Interviewer: The target is a pyruvate/ketoisovalerate oxidoreductase catalytic domain-containing protein, possibly just one domain of it, from unclassified Candidatus Aminicenantes.

Target sequence: MKETLEIRWHGRAGQGVVTAAVTLADVLSSEKGKHVQAFPEFGAEKRGAPILAFNRISQKPIRSHSQVYYPDIVVVTDPSLLGLVDISEGAKDDAIFLMNTTFDVPLVRERLNLGKRKIYALDAYSIARHELGRAIPNVPMVAALVKILSLMDLDKFRENIKVSLAKKLRPEVVEMNLRTIDRAFNEVKEG

Starting minibinder sequence: MSEVLKEIKEYIEKLKKKYPDLKINSEEDLKNLLIFIYYKNGSKYVYLKNLKTGKEYEAYIGKKQ

Structure prediction before any mutation:
């Protein structure tokens, strides 16, 4: 069993990719015994450019401040990146991929040479557009990740997100995000 | 301004307030930094290491919510 899970996020600048990693860490930090980090990779990128963010999650204190070179989990928040960057770079043989895409997963698997690794997908843009009024994928991708890794129950995740968001957002917007979470939990599928 | 910098601006400002000699004036400065947001005993912190100088910085952000 891995003591520390390492997650690499591939996204585009302006889509809240770093915020997604921080949100995951915020939510998980409320769980007893969990130690979490969130951090970006800097590249001085303008809006739309490919960017990276990362998490480490452990049941033990995390002393490392190094980059994530060999991710256990790869999250792709924008489907255009699937043909643009090497999302499999350094990924472990048993790495899990989570993708915001409506593309045919068997085709993606073949073209990117992902082998027998698990691939999960959802249309995070559609969920966000409908529930949030903005096609920003960060919340549905965080929710999908929590689901596929079984990091916490939906009810507990909803509660933690509600507490986290209520500090900065109006109740109506908090409810929009809770619906987004519900849909992501129900709609993410192994492809 | 870098979109990544916008997402972490609050953490950078906390560090600059605690360490007045910390200079992060341009996007070029960012390329030599490692920045980690982490939690310890229910509190949120930001850690920064300058890869050119080896200097390390840490600031308290607030309670976990």
């Amino acid at each position: 069993m891995k003591e520390t899970l390492e997650i690499r996020w591939h996204g585009r600048a302006g889509q809240g990719v770093v915020t997604a990693a921080v949100t995951l860490a915020d939510v998980l930090s409320s769980e007893k015994g969990k130690h979490v980090q969130a951090f970006p990779e800097f590249g001085a990128e303008k809006r739309g450019a490919p960017i990276l963010a990362f998490n480490r999650i452990s049941q033990k204190p995390i002393r490392s401040h190094s980059q994530v070179y060999y991710p256990d989990i790869v999250v792709v928040t924008d489907p255009s990146l699937l043909g643009l960057v090497d999302i499999s770079e350094g990924a472990k043989d048993d790495a899990i991929f989570l993708m915001n895409t409506t593309f045919d997963v068997p085709l993606v698997r073949e073209r990117l040479n992902l082998g027998k690794r698990k691939i999960y997908a959802l249309d995070a843009y559609s969920i966000a557009r409908h529930e949030l009024g903005r096609a920003i994928p960060n919340v549905p991708m965080v929710a999908a990740l929590v689901k596929i890794l079984s990091l916490m129950d939906l009810d507990k995740f909803r509660e933690n997100i509600k507490v986290s968001l209520a500090k900065k957002l109006r109740p109506e917007v908090v409810e929009m995000n809770l619906r987004t979470i519900d849909r992501a939990f129900n709609e993410v599928k192994e492809g | 301004m870098s979109e990544v910098l916008k997402e972490i601006k609050e953490y950078i400002e906390k560090l600059k307030k605690k360490y007045p000699d910390l200079k992060i004036n341009s996007e070029e400065d960012l390329k030599n930094l490692l920045i980690f947001i982490y939690y310890k005993n229910g509190s949120k912190y930001v850690y920064l290491k300058n890869l050119k100088t080896g200097k390390e910085y840490e600031a308290y952000i607030g309670k976990k919510q």

How does this design sit?

Designer: On the binder's first helix, Glu3 forms a salt bridge with target Arg47, Val4 nestles against target Val18, Pro40, Phe42 and Ile51, and Glu7 hydrogen-bonds to the target backbone from Val17 to Thr19. The binder's first strand pairs with a target strand, its Ile37 bonding backbone to backbone with target Ala38. All structures and outcomes here are computed, and none has been measured. Each variant is compared with the parent, the leading design at that point.

Interviewer: What does Glu3Tyr do to the binder?

Designer: It ranks about level, so the parent stays. The ring keeps contact with target Ala13, Gly14 and Arg47 and reaches Lys46, perhaps offsetting the lost salt bridge and a lost backbone bond to target Glu45.

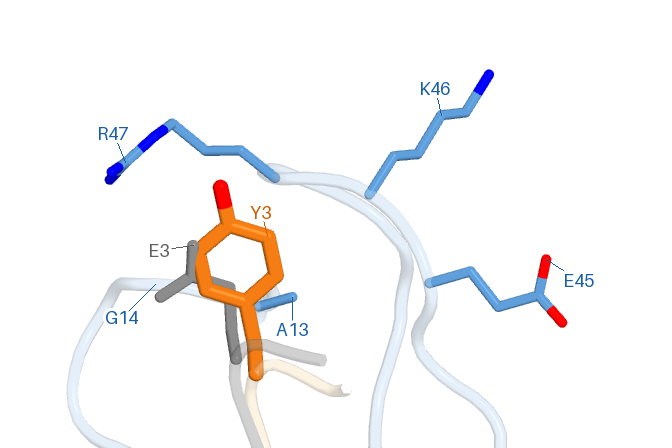
Glu3Tyr beside target Gly14, Lys46 and Arg47, with the old side chain gray, the new one orange and target residues blue. Dashes in these pictures mark polar contacts in a single prediction; some don't hold up in repeat predictions, and the text doesn't count them.

Interviewer: And Val4Ile with Leu34Lys?

Designer: The pair ranks higher and becomes the parent. The larger Ile4 keeps valine's hydrophobic partners and also touches target Glu45, which gains a hydrogen bond from binder Ser2. On the first strand, Lys34 only grazes target His65 and its neighbors. Either change could be responsible.

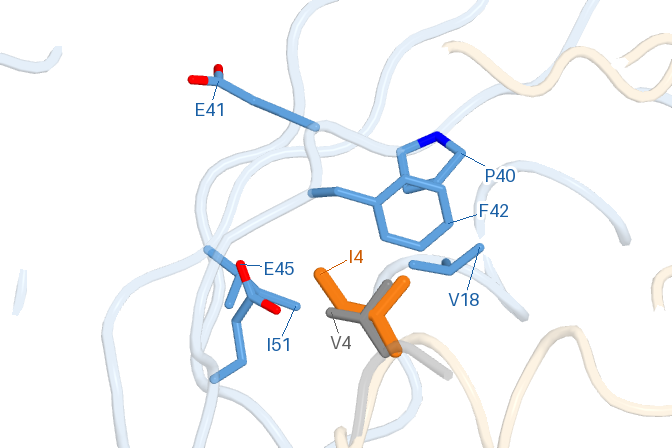
Val4Ile among target Val18, Pro40, Phe42 and Ile51.

Interviewer: What about Glu3Asp with Tyr39Asp?

Designer: Computed binding goes down sharply. Asp3 still pairs with target Arg47, but Asp39 gives up the ring's contacts with target Ala25, Asp26 and Ser29 and bonds to target His35. An acid may be unwelcome so near Asp26, though the shorter side chain at position 3 could also contribute.

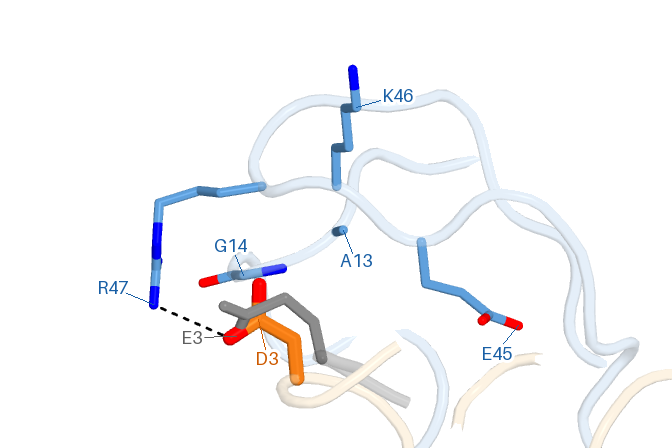
Glu3Asp near target Gly14 and Arg47.

Interviewer: How does Tyr39Asn fare alone?

Designer: It is predicted to be harmless, though no improvement, so tyrosine stays. Asparagine preserves the backbone pairing with target Val36 and hydrogen-bonds to target Ser29 instead of Asp26. The ring appears dispensable when a neutral polar group replaces it.

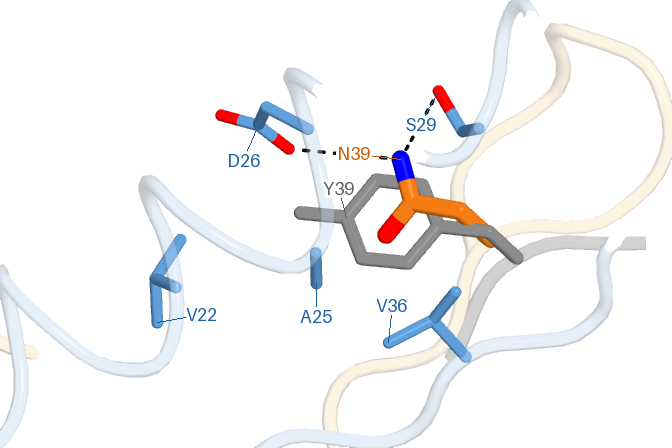
Tyr39Asn beside target Asp26, Ser29 and Val36.

Interviewer: What happens next door, with Tyr38Ile?

Designer: This variant comes out ahead in the prediction and is carried forward. Tyrosine rested against target Gln37, which isoleucine only brushes, so direct contact doesn't explain the gain. Isoleucine's preference for strands may steady the pairing edge. Elsewhere, binder Leu5 meets target Phe42, and binder Lys64 replaces Lys44 as the salt-bridge partner of target Asp26.

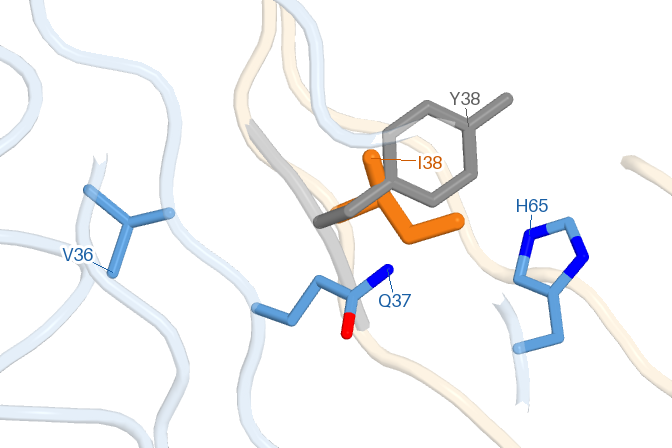
Tyr38Ile near target Val36, Gln37 and His65.

Interviewer: And Lys40Leu, farther along that strand?

Designer: It ranks far lower, and the prediction cannot place the binder reliably. Lysine made only slight contact with target His35, which doesn't account for so large a drop. A hydrophobic side chain may suit this strand end poorly.

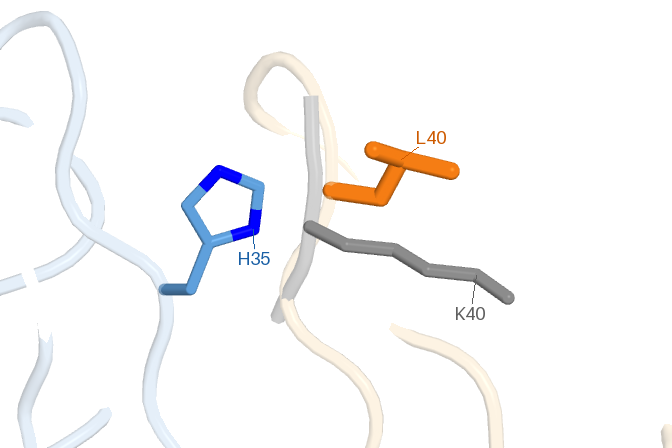
Lys40Leu, overlaid on the parent, near target His35.

Interviewer: What do Glu3Leu, Glu10Gln and Tyr47Gln do together?

Designer: The result is expected to be a weaker binder. Both first-helix changes remove salt bridges, position 3's to target Arg47 and position 10's to target Lys168. On the second strand, Gln47 swaps ring packing against target His65 for a hydrogen bond. The cost can't be assigned to any one change.

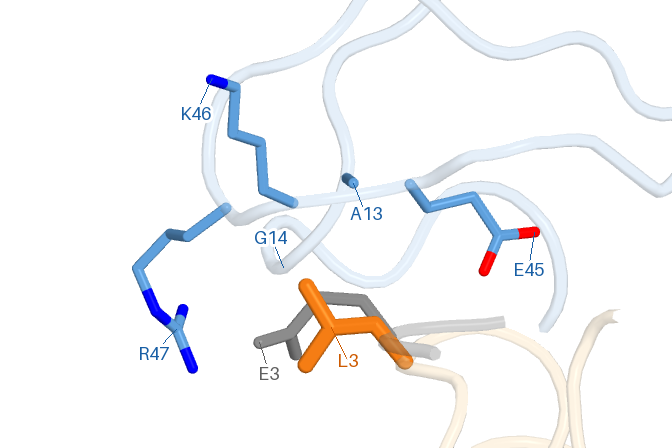
Glu3Leu beside target Ala13 and Arg47.

Interviewer: What about Glu3Gln by itself?

Designer: Computed binding hardly moves, and the parent is kept. Glutamine lies against target Ala13, Gly14 and Arg47 as glutamate did, but without the charge. Losing that salt bridge therefore seems insufficient to explain the previous variant's decline.

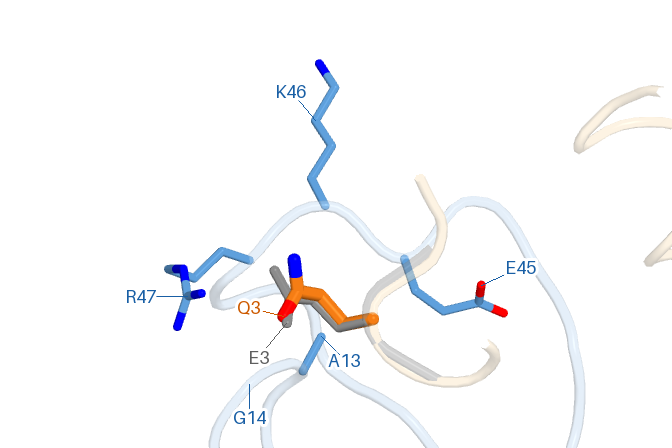
Glu3Gln next to target Ala13, Gly14 and Arg47.

Interviewer: And the reversal, Ile4Val?

Designer: The ranking is essentially unchanged, so isoleucine remains. Valine covers the same hydrophobic patch on the target, and its backbone bonds to target Glu45. This hints that Leu34Lys mattered more in the earlier pair, although the parent has changed since.

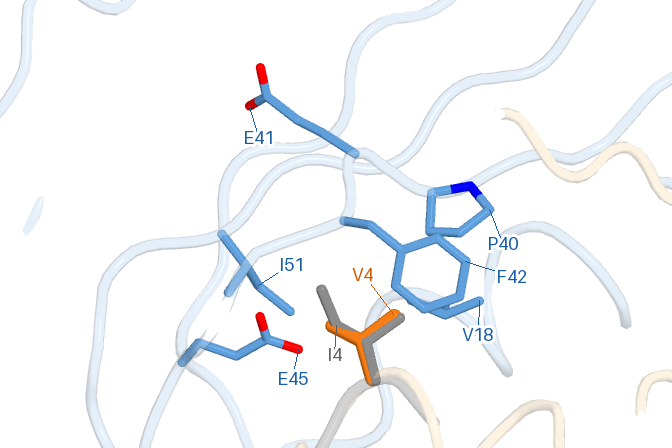
Ile4Val among target Val18, Pro40, Phe42 and Ile51.

Interviewer: How about combining Glu3Tyr, Lys16Gln and Tyr47Trp?

Designer: The combination is predicted to be helpful and is the new parent. Tyr3 trades the salt bridge to target Arg47 for a hydrogen bond, touches target Lys46 and bonds through its backbone to target Glu45. Trp47 offers target His65 a broader ring, and binder Lys34 now bonds to that histidine's backbone. Position 16 has no lasting target contact before or after. Glu3Tyr alone was neutral earlier, so tryptophan is a plausible contributor, but nothing isolates it.

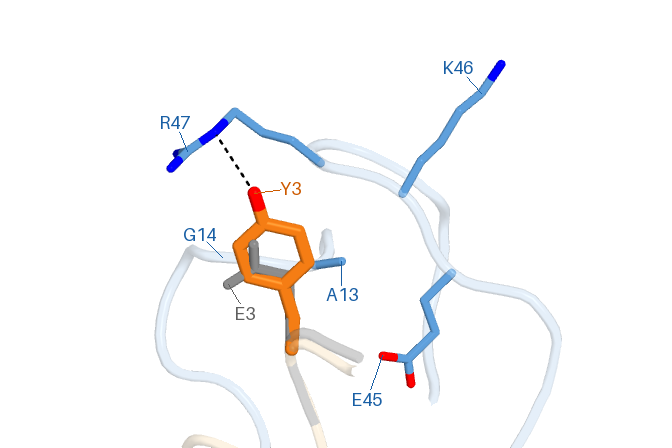
Glu3Tyr alongside target Glu45, Lys46 and Arg47.

Interviewer: What does Lys40Thr do?

Designer: It comes out even in the prediction and isn't adopted. Threonine hydrogen-bonds to target His35, which lysine only skimmed. Set beside the leucine result, this suggests the position needs polarity more than positive charge.

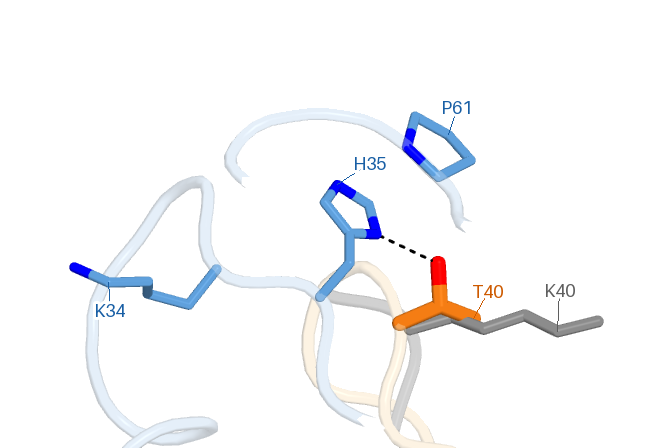
Lys40Thr near target Lys34 and His35.

Interviewer: And Leu30Val with Lys34Met?

Designer: That variant ranks lower. On the second helix, the smaller Val30 still touches target Phe42. Met34 leans on target His65 but cannot make lysine's side-chain hydrogen bond to its backbone, and binder Tyr3 loses target Lys46. The missing bond may matter, but so may the reduced bulk at position 30.

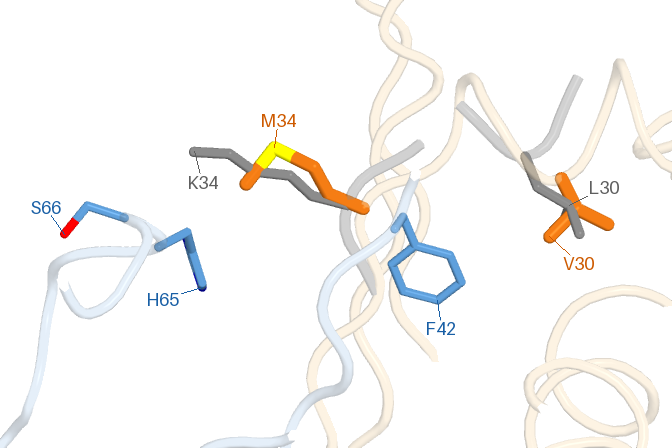
Lys34Met and Leu30Val with target Phe42, His65 and Ser66.

Interviewer: What comes of Ile37Ser with Trp47Leu?

Designer: It falls far behind in the prediction. Ser37 retains the backbone pairing with target Ala38, and Leu47 still meets target His65, but binder Tyr3 and Ile4 lose their backbone bonds to target Glu45. Serine may support the strand less well, or leucine may cover the histidine less fully than a ring.

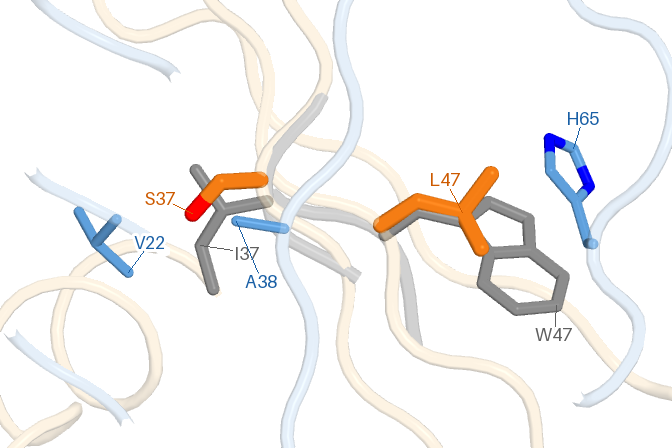
Ile37Ser and Trp47Leu with target Val22, Ala38 and His65.

Interviewer: What about Tyr3Phe, Glu7Arg and Ile37Asn?

Designer: Computed binding drops steeply, leaving no trustworthy arrangement of the complex. Phenylalanine lacks tyrosine's hydroxyl, and asparagine puts a polar group on the pairing strand. Glu7 bonded to the backbone at target Val17 to Thr19, where a helix begins. Such sites expose amide hydrogens that suit a carboxylate, so arginine is a likely mismatch, though its share is unknown.

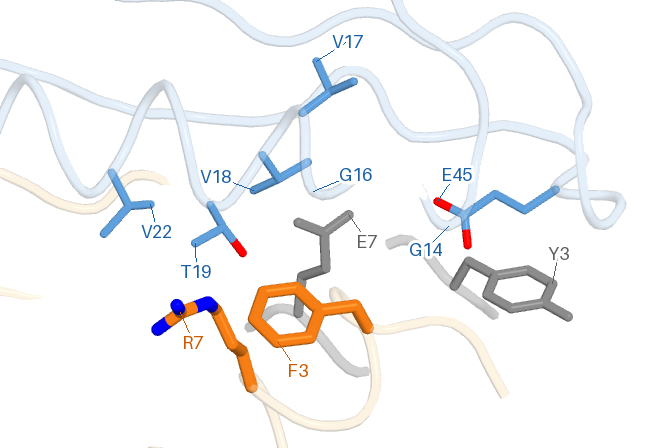
Tyr3Phe and Glu7Arg near target Gly14, Val17, Val18, Thr19 and Glu45.

Interviewer: And Ile8Gln with Leu33Ala?

Designer: This is expected to be a much weaker binder. Both original residues, on the first helix and first strand, only graze target Phe42, yet replacing them costs binder Ile4 its contacts with target Val18 and Ile51. They may belong to a hydrophobic core that holds the helix in position.

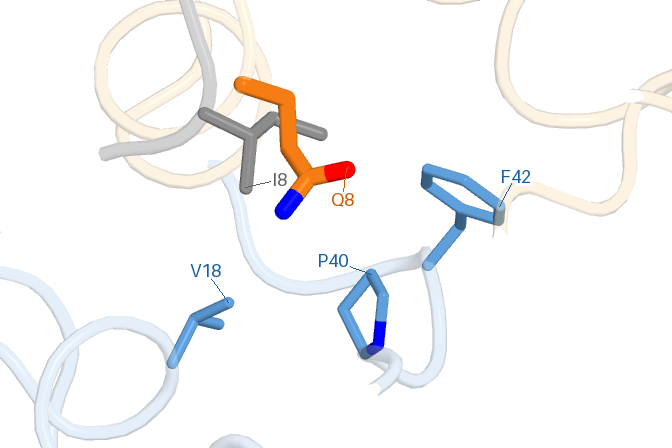
Ile8Gln near target Val18, Pro40 and Phe42.

Interviewer: How does Phe36Asn do?

Designer: It ranks alongside the parent, which stays. Phenylalanine lay against target Gln37, Phe39 and His65. Asparagine still touches Gln37 and Phe39 and hydrogen-bonds to Gln37 and His65, so this partly polar surface seems to accept either chemistry.

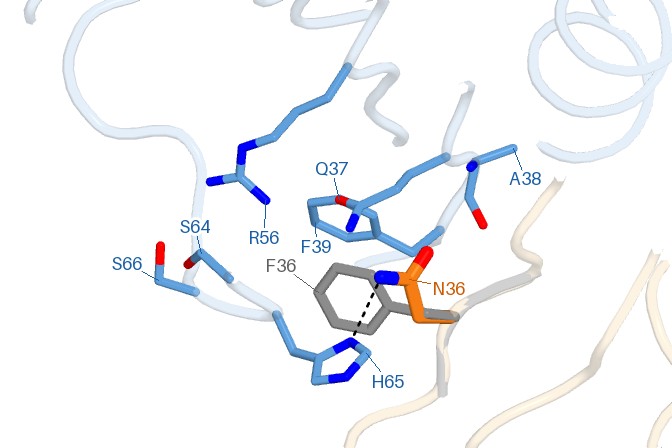
Phe36Asn among target Gln37, Phe39 and His65.

Interviewer: What about Ile4Phe with Glu7Pro?

Designer: Together they are predicted to be very harmful. Phe4 keeps target Phe42 and Ile51 but loses Val18, Pro40 and Glu45, perhaps because it is too bulky. Pro7 touches target Val18 and Thr19 without any of glutamate's hydrogen bonds, and may also bend the binder's helix.

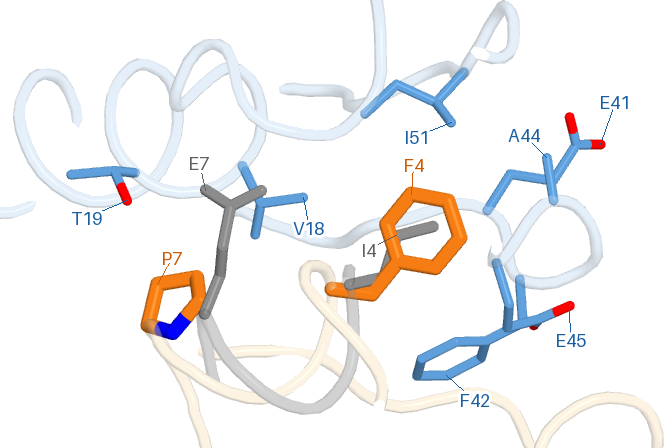
Ile4Phe and Glu7Pro beside target Val18, Thr19, Phe42 and Ile51.

Interviewer: Which design leads overall?

Designer: The one carrying Glu3Tyr, Val4Ile, Lys16Gln, Leu34Lys, Tyr38Ile and Tyr47Trp. It ranks far higher than the start, and its interface is predicted with confidence.

Final sequence: MSYILKEIKEYIEKLQKKYPDLKINSEEDLKNLKIFIIYKNGSKYVWLKNLKTGKEYEAYIGKKQ

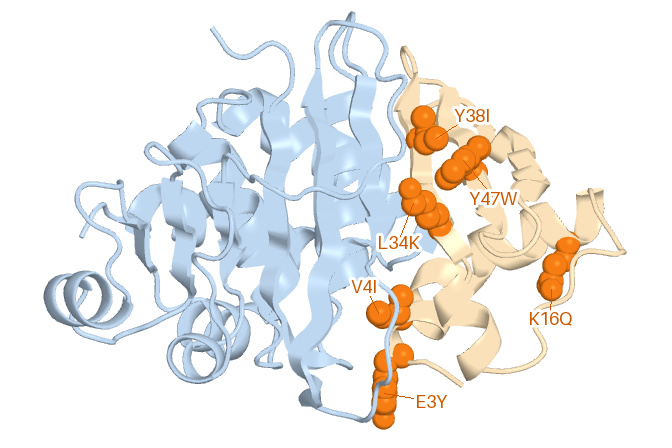
The final complex, with the target pale blue, the binder pale orange and side chains that differ from the start as orange spheres.

Interviewer: So what does this target want from a binder?

Designer: On the first helix, the predictions favor isoleucine or valine at position 4 for the patch around target Phe42, and glutamate at 7 for the backbone at target Val17 to Thr19. Position 3 accepts tyrosine, glutamine or glutamate beside target Arg47.

On the strands, they favor backbone pairing through positions 37 and 39, with isoleucine at 37 and 38. Position 39 takes tyrosine or asparagine, 36 takes phenylalanine or asparagine, and 40 takes polar lysine or threonine. Near target His65, they favor lysine at 34 and an aromatic ring at 47.

The clearest thing to avoid is leucine at 40. The predictions also argue against replacing Glu7, putting phenylalanine at 4 or aspartate at 39, making 37 polar, and trimming the hydrophobic residues at 8, 30 and 33, though those warnings all come from variants with several changes at once.